Antibody Fv variants against Rhizobium YmgB/AriR

A helical phenylalanine, with a lysine and an aspartate close by, is the landmark of this binding site on the biofilm development protein YmgB/AriR from Rhizobium. The binder is an antibody Fv. All structures here are computed rather than measured, as is every verdict on whether a change strengthens, weakens or maintains binding.

Target sequence, possibly one domain of the protein: MARDDFAANDAPLQNEDIVICKRVFDHICAAEHVRGDDACDELATLIIRLYQRGVTNEHSLEQLLARIAKKQR

Starting design: VH: EVQLVQSGAEVKKPGESLKISCKGSGYISLFSAIGWVRQMPGKGLEWMGMIYPHLGLTYYSEKFKVQVTISADKSISTAYLQWSSLKASDTAMYYCARSSPGKSNALDYWGQGTLVTVSS VL: DIVMTQTPLSLSVTPGQPASISCRSSQSVVSSSGYTYLHWYLQKPGQSPQLLIYEGSNRFSGVPDRFSGSGSGTDFTLKISRVEAEDVGVYYCMQGVDITLTFGQGTKVEIK

Predicted structure:
């Protein structure tokens, strides 16, 4: 489950981190029409994971996630 | 279909503690949040803070961060607002409101309000 | 915190006439990706606030099309094309671009 994978990450998110991740989440949900509890949780977990791996720019995250969503179609 | 149901009106004395609740369906993602909004008699809306229950993260307006505690029990879909020691100036209507995914932190659904009256 | 300033703070409108409410923020409420974090609410007398317009211009479910929002950056406007008796109440703008949210002071709309 994506929630279990998220819980395994020990790095704390600061205010600025959450602002960026939440903005990206909202934008991708709107742009890609993400629906349903499981899909939203998977997207949120992926965004946080990518952010913690060093993709910390809002636009870069959105670009990367748009490519990922496009490939999975 | 989303409804936030708040606990009932409270009449308290200064110095007493209080915990009011907001029960809702539809905490559906890690980024779903419940916010608390104060409205003093005859005054405007003041955002007090917000909790992301599935992330376990809580954020406060600077004005309120030492005055109240916001918490949640995600197992029963309930958020809480509490005071350790009420003041007469805490007399107000308190609303909870949900921030849904995909609406840019808009507060799209609101509880009915809990009137808190603090008087001697 | 981002300060939200509404004008006017009060307005009286003849039924059927238009109304316009302005909201200015102390800094941009549009994200670097171009998404607008500016929302409008109505609190009718004795009721909870209700969302009217989200993201600057999108009407929330059930909101009549006489309500419209526009603007960009720091300057936003809510318009009611023909005010009806049921539109009385206090209108608030709110920003959600940062982790902390802030409301404007409110604009009381009355029928004269």
């Amino acid at each position: 489950m994506a929630r279990d994978d998220f819980a395994a990450n020990d790095a704390p998110l600061q205010n600025e981190d959450i602002v960026i991740c939440k903005r990206v989440f909202d934008h991708i949900c709107a742009a890609e029409h993400v629906r349903g509890d499981d899909a939203c949780d998977e997207l949120a977990t992926l965004i946080i994971r990518l952010y913690q791996r060093g993709v910390t720019n809002e636009h870069s995250l959105e670009q990367l996630l748009a490519r990922i969503a496009k490939k999975q179609r | 279909e989303v409804q936030l149901v708040q606990s009932g009106a409270e009449v308290k004395k200064p110095g007493e503690s209080l915990k009011i609740s907001c029960k809702g369906s539809g905490y559906i993602s890690l980024f779903s949040a419940i916010g608390w909004v104060r409205q003093m008699p005859g005054k405007g809306l003041e955002w007090m803070g917000m909790i992301y229950p599935h992330l376990g993260l809580t954020y406060y307006s600077e004005k309120f961060k030492v005055q109240v505690t916001i918490s949640a029990d995600k197992s029963i879909s309930t958020a809480y607002l509490q005071w350790s020691s009420l003041k007469a100036s805490d007399t107000a209507m308190y609303y909870c409101a949900r921030s849904s995914p995909g609406k840019s932190n808009a507060l799209d659904y609101w509880g009915q309000g809990t009137l808190v009256t603090v008087s001697s | 915190d981002i300060v939200m300033t509404q004008t006017p703070l009060s307005l009286s409108v003849t039924p059927g006439q238009p109304a316009s409410i302005s909201c200015r923020s102390s800094q941009s409420v549009v994200s670097s990706s171009g998404y607008t974090y500016l929302h409008w609410y109505l609190q009718k007398p004795g009721q909870s606030p209700q969302l009217l317009i989200y993201e600057g211009s999108n009407r929330f479910s059930g909101v009549p099309d006489r309500f419209s929002g526009s603007g960009s950056g720091t300057d936003f406007t809510l318009k009611i094309s023909r005010v009806e008796a049921e539109d009385v109440g206090v209108y608030y703008c709110m920003q959600g671009v940062d982790i902390t949210l802030t409301f404007g002071q409110g604009t009381k709309v009355e029928i004269k």

Numbering runs sequentially along each chain and follows no antibody scheme. Binder residues are marked heavy or light. Each mutant is made from the best design so far, called the reference, and compared with it.

Mutant 1. The change is heavy Pro101 to Met, in CDR-H3, where the proline rests against target Phe25. By the model's reckoning, this mutant is as good a binder as the reference, which stays in place. Methionine keeps the Phe25 contact, suggesting that a flexible nonpolar chain can stand in for the ring. Elsewhere, the backbone of heavy Ser100 gains a hydrogen bond to target Lys22, and light Asp98 loses its salt bridge with target Arg23.

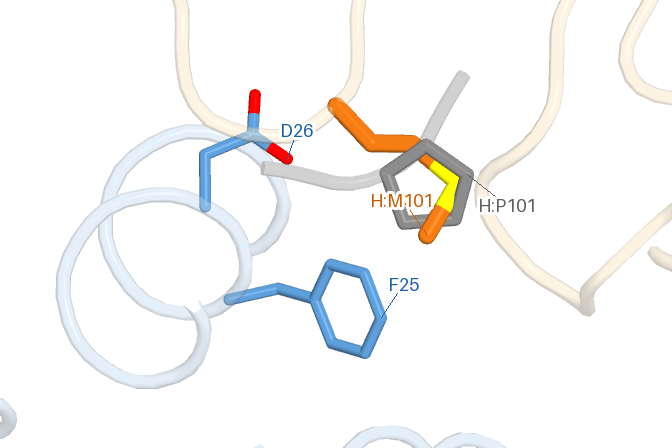
Heavy Pro101 to Met, with the old side chain in gray, the new one in orange, and target Phe25 and Asp26 in blue. These views use one predicted model apiece and draw its polar contacts as dashes; the text goes by what most predictions agree on, which may be fewer bonds.

Mutant 2. Heavy Asn105 to His replaces a CDR-H3 residue that hydrogen-bonds to target Lys22. With histidine, the Fv is predicted to bind less tightly, and the change is dropped. No reliable bound structure emerges, so the cause is uncertain. The bulkier ring may be unable to meet the lysine as the small amide does.

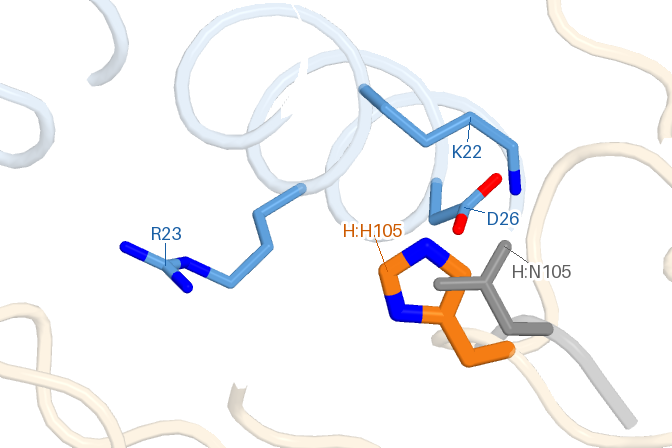
Heavy Asn105 to His, beside target Lys22, Arg23 and Asp26.

Mutant 3. Light Ser33 to Lys alters a CDR-L1 residue that touches target His27 and hydrogen-bonds to target Glu62. Swapped into the reference, the change does not alter computed binding and is not kept. Lysine still touches His27 and forms a salt bridge with Glu62. The cost of ordering and desolvating a long side chain may cancel the benefit of pairing the charges.

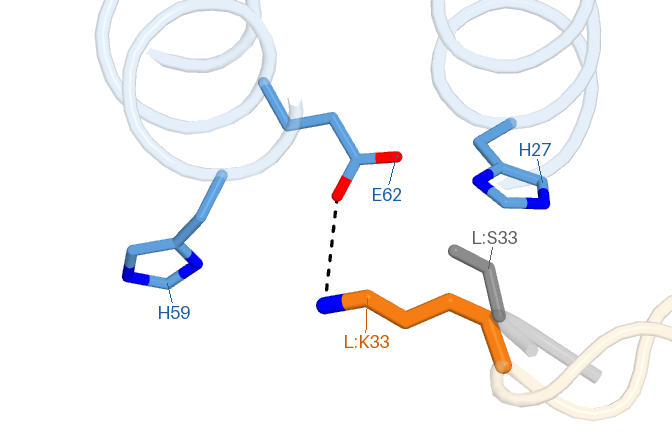
Light Ser33 to Lys near target His27, His59 and Glu62, with the old binder laid onto the new pose.

Mutant 4. Heavy Pro101 to Gln puts a neutral polar side chain where proline meets target Phe25. The mutant is predicted to bind about as well, so proline stays. Glutamine also lies against Phe25, which suggests that this contact does not need a wholly nonpolar partner. In CDR-H1, heavy Tyr27 takes over from heavy Ile28 against target Asp37 and gains a hydrogen bond to target Asp41.

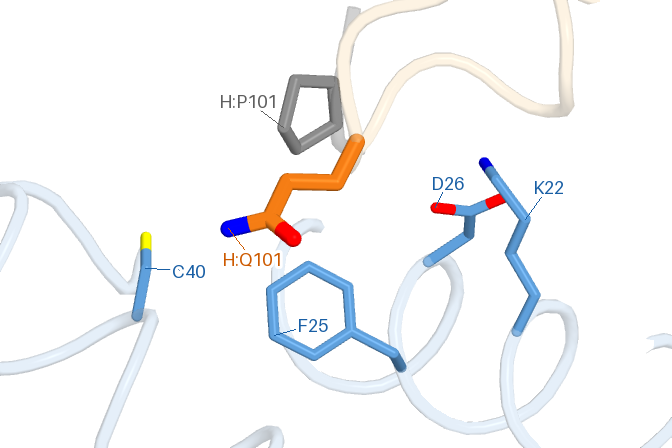
Heavy Pro101 to Gln, with target Lys22, Phe25, Asp26 and Cys40.

Mutant 5. Light Ser33 to Tyr places an aromatic ring where serine contacts target His27 and Glu62. The model rates this mutant about as good a binder as the reference, and serine is retained. Tyrosine preserves the hydrogen bond to Glu62 and lies across target His27, Glu58 and Glu62. The wider footprint may add little because these polar side chains are already well served by water.

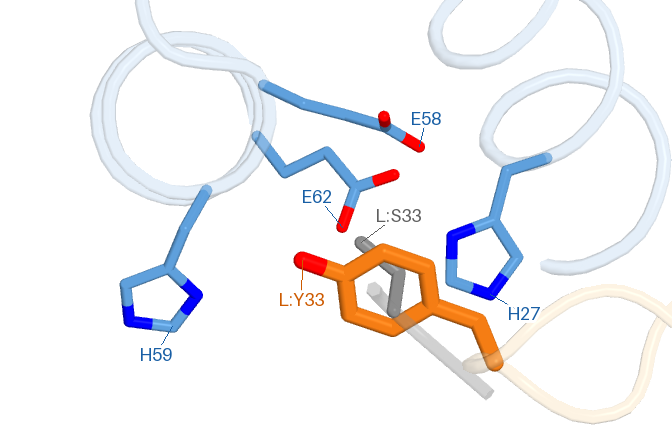
Light Ser33 to Tyr, with target His27, Glu58, His59 and Glu62.

Mutant 6. Heavy Pro101 to Lys brings a positive charge to the position touching target Phe25. With lysine, the modelled Fv appears to bind less tightly, and the reference stands. The complex cannot be placed with confidence. Since methionine and glutamine are both tolerated, length alone is an unlikely cause, and the charge may be poorly accommodated here despite the nearby target Asp26.

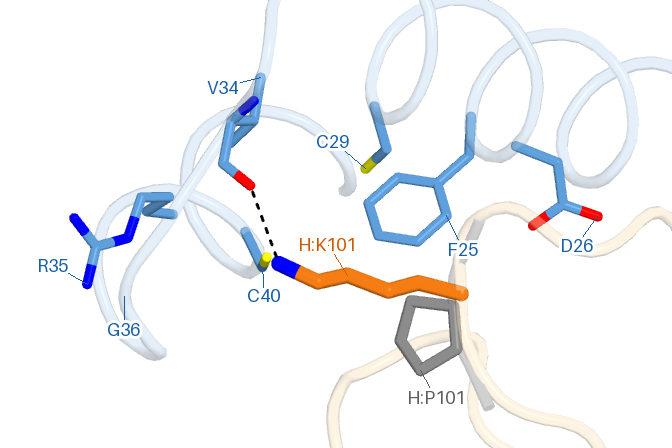
Heavy Pro101 to Lys, among target residues including Phe25, Asp26, Cys29 and Arg35.

Mutant 7. Light Ser31 to Ala removes the hydroxyl from a CDR-L1 residue that only grazes target Arg23, His27 and Glu58. Placed in the reference, the change leaves predicted binding about the same and is not adopted. Alanine settles against Arg23, and light Ile99 reaches target Asn15. Hydrogen bonds from light Ser33 to target Glu62 and from light Tyr37 to target His27 disappear, as does the light Asp98 salt bridge. These links may be worth little, or the new packing may offset them.

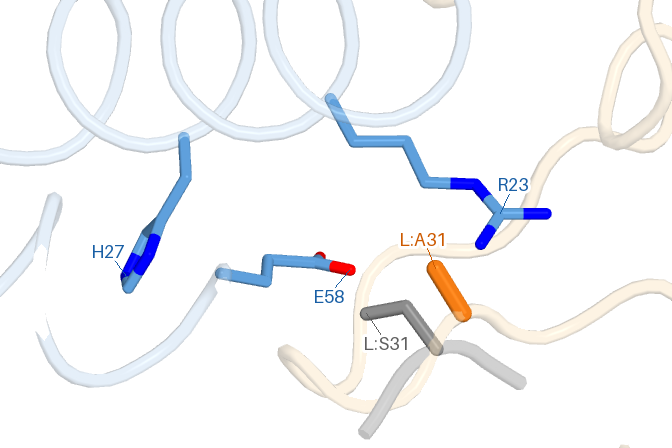
Light Ser31 to Ala, with target Arg23, His27 and Glu58.

Mutant 8. Heavy Phe31 to Ala removes a CDR-H1 ring that nestles among target Cys21, Lys22, Phe25, Ala44 and Ile48. The mutant is predicted to bind worse, so phenylalanine stays. There is no dependable pose to inspect, but a methyl group probably leaves this largely hydrophobic patch between helices unfilled.

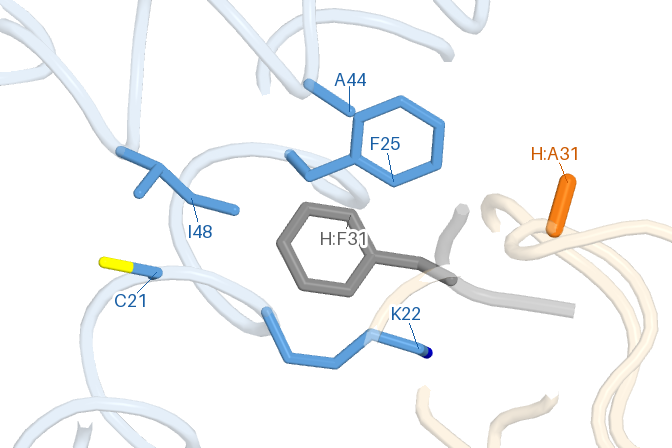
Heavy Phe31 to Ala laid onto the earlier design's pose, with target Cys21, Lys22, Phe25, Ala44 and Ile48.

Mutant 9. Heavy Leu30 to Ile reshapes a CDR-H1 residue that touches target Ala44 and hydrogen-bonds through its backbone to target Asp41. By the model's reckoning, this mutant is a far stronger binder, and it becomes the reference. Isoleucine keeps those contacts and also presses against Asp41. Heavy Tyr27 now lies against target Asp37 and Asp41 and hydrogen-bonds to the latter, while heavy Ile28 leaves Asp37. Branching closer to the backbone may seat the loop better on the helix. A similar Tyr27 shift brings no gain in mutant 4, so it is unlikely to explain the result alone.

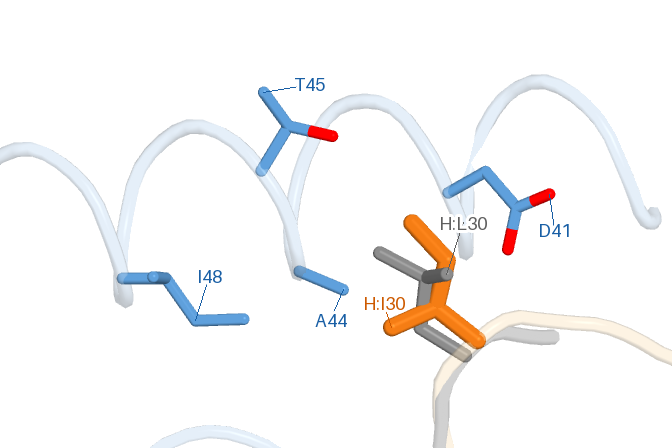
Heavy Leu30 to Ile, with target Asp41, Ala44, Thr45 and Ile48.

Mutant 10. Light Ser33 to Lys is now made in the reference carrying heavy Ile30, where the serine hydrogen-bonds to target Glu62. With this change, the Fv is expected to bind less tightly, and serine stays. Lysine touches target His27 and Glu62 and again forms the salt bridge, so the contacts do not explain the loss. Comparison with mutant 3 suggests that the effect of a change can depend on the rest of the design.

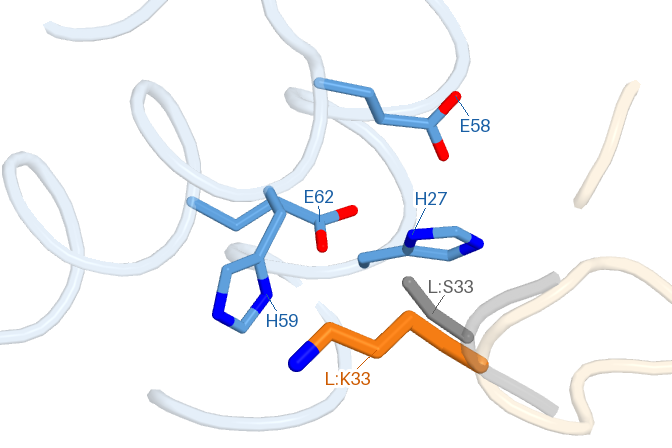
Light Ser33 to Lys, with target His27, Glu58, His59 and Glu62.

Mutant 11. Heavy Tyr27 to Met replaces the ring that lies on target Asp37 and Asp41 and hydrogen-bonds to Asp41. Swapped into the reference, it makes no clear difference to computed binding and is not carried forward. Methionine has no lasting contact with the target, while heavy Ser29 gains a hydrogen bond to Asp37. Either that bond compensates, or the tyrosine contributes less than its contacts suggest.

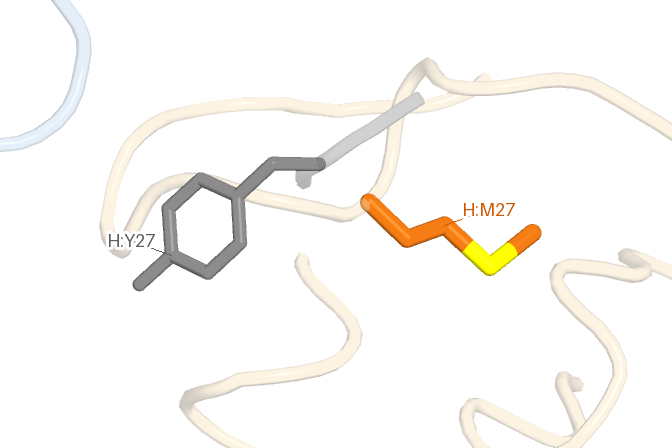
Heavy Tyr27 to Met, with the old binder laid onto the new pose and no target residue near enough to draw.

Mutant 12. Light Tyr35 to Arg replaces a CDR-L1 ring resting on target His27 and Ala30. The mutant is predicted to bind better and becomes the reference. Arginine lies along target Asp26 and His27. Light Tyr37 also meets Asp26, and light Ser32 gains a hydrogen bond to target Glu58, while those from light Ser31 to target His27 and light Ser33 to target Glu62 are lost. A positive charge plausibly suits the surroundings of Asp26, although no salt bridge is modelled and the loop's other shifts may contribute.

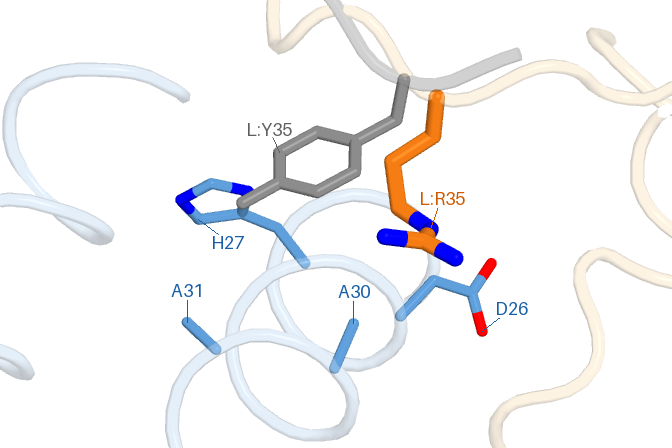
Light Tyr35 to Arg, with target Asp26, His27, Ala30 and Ala31.

Mutant 13. Heavy Leu57 to Gln alters a CDR-H2 residue that touches Leu13 in a target loop. The model judges the mutant as good a binder as the reference, which is unchanged. Glutamine hydrogen-bonds to the backbone of Leu13, apparently an even trade of a nonpolar contact for a polar one.

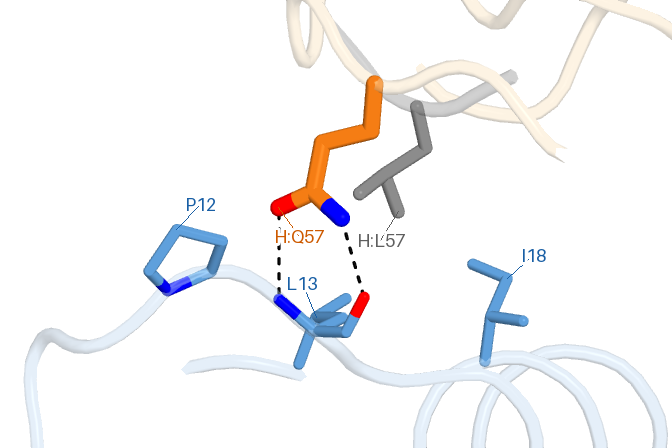
Heavy Leu57 to Gln, with target Pro12, Leu13 and Ile18.

Mutant 14. Heavy Leu57 to Gln is combined with light Val97 to Leu, in CDR-L3. The original leucine touches target Leu13, and the valine's backbone hydrogen-bonds to target Arg23. With both changes, the Fv is predicted to bind more tightly, and both enter the reference. Heavy Gln57 contacts target Pro12 and Leu13, and both it and heavy Tyr59 hydrogen-bond to the Leu13 backbone. Light Leu97 keeps the backbone bond and adds packing against Arg23, which loses its salt bridge with light Asp98. Since glutamine alone is neutral, the longer light side chain probably matters, but whether it helps by itself or only in the pair is untested.

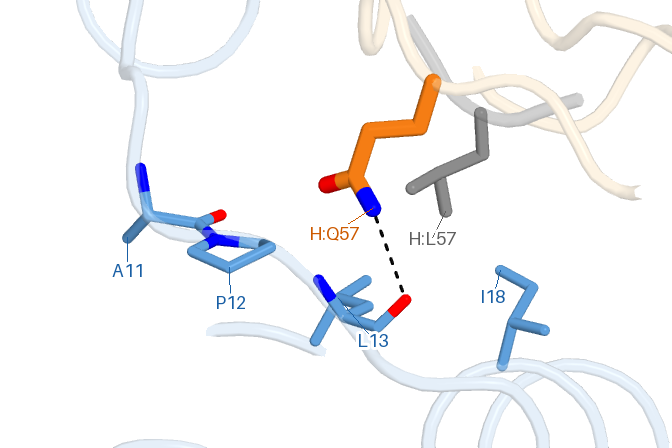
Heavy Leu57 to Gln, with target Ala11, Pro12, Leu13 and Ile18.

Mutant 15. Heavy Lys103 to Tyr, in CDR-H3, is paired with light Arg35 to Tyr. The lysine only brushes target Asp26, while the arginine lies against target Asp26 and His27. Introduced together, the changes do not alter predicted binding, and neither is kept. Heavy Tyr103 remains at the margin, and light Tyr35 returns to target His27 and Ala30. Target Ile18 gains heavy Leu55 and Gln57 as partners but loses heavy Phe31, and the heavy Thr58 backbone bonds to target Asn15. Heavy Tyr52 leaves target Lys22, and heavy Gln57 leaves target Pro12. The heavy change may offset the loss of arginine, or arginine may matter less in this background; the pair cannot separate these readings.

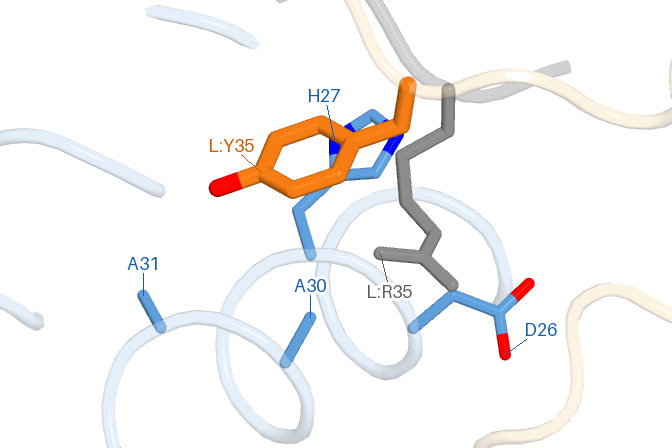
Light Arg35 to Tyr, with target Asp26, His27, Ala30 and Ala31.

The best design overall is mutant 14, which carries heavy Leu30 to Ile, heavy Leu57 to Gln, light Tyr35 to Arg and light Val97 to Leu. Its interface is modelled with confidence, and it is predicted to bind far better than the start.

Final design: VH: EVQLVQSGAEVKKPGESLKISCKGSGYISIFSAIGWVRQMPGKGLEWMGMIYPHLGQTYYSEKFKVQVTISADKSISTAYLQWSSLKASDTAMYYCARSSPGKSNALDYWGQGTLVTVSS VL: DIVMTQTPLSLSVTPGQPASISCRSSQSVVSSSGRTYLHWYLQKPGQSPQLLIYEGSNRFSGVPDRFSGSGSGTDFTLKISRVEAEDVGVYYCMQGLDITLTFGQGTKVEIK

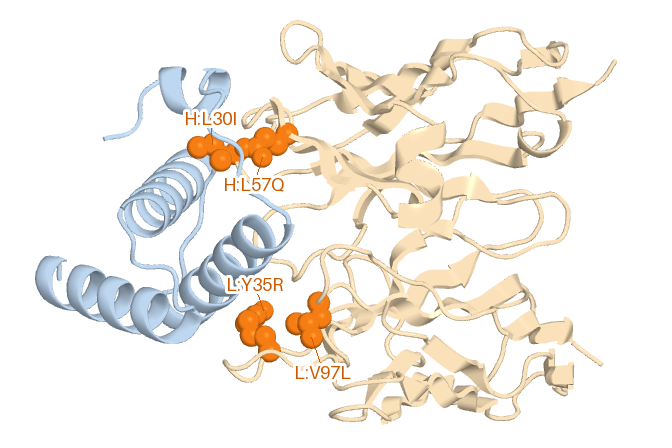
The whole final complex, with the target in pale blue, the binder in pale orange and the side chains that differ from the start as orange spheres.

The predictions favor a hydrophobic anchor in CDR-H1, with a large ring at heavy 31 filling the patch around target Phe25, Ala44 and Ile48. Beside it, isoleucine in place of leucine at heavy 30 gives the largest computed gain. In CDR-H3, they favor asparagine at heavy 105 for target Lys22 and an uncharged residue at heavy 101 against target Phe25. Toward the edges, they favor glutamine at heavy 57, reaching the target Leu13 backbone, together with leucine at light 97 against target Arg23. Arginine at light 35 suits the area around target Asp26, though tyrosine serves as well when paired with heavy Tyr103.

The changes to avoid, on these predictions, are alanine at heavy 31, histidine at heavy 105 and lysine at heavy 101. Serine is enough at light 33, where tyrosine adds contact without benefit and lysine is neutral or harmful despite its salt bridge with target Glu62.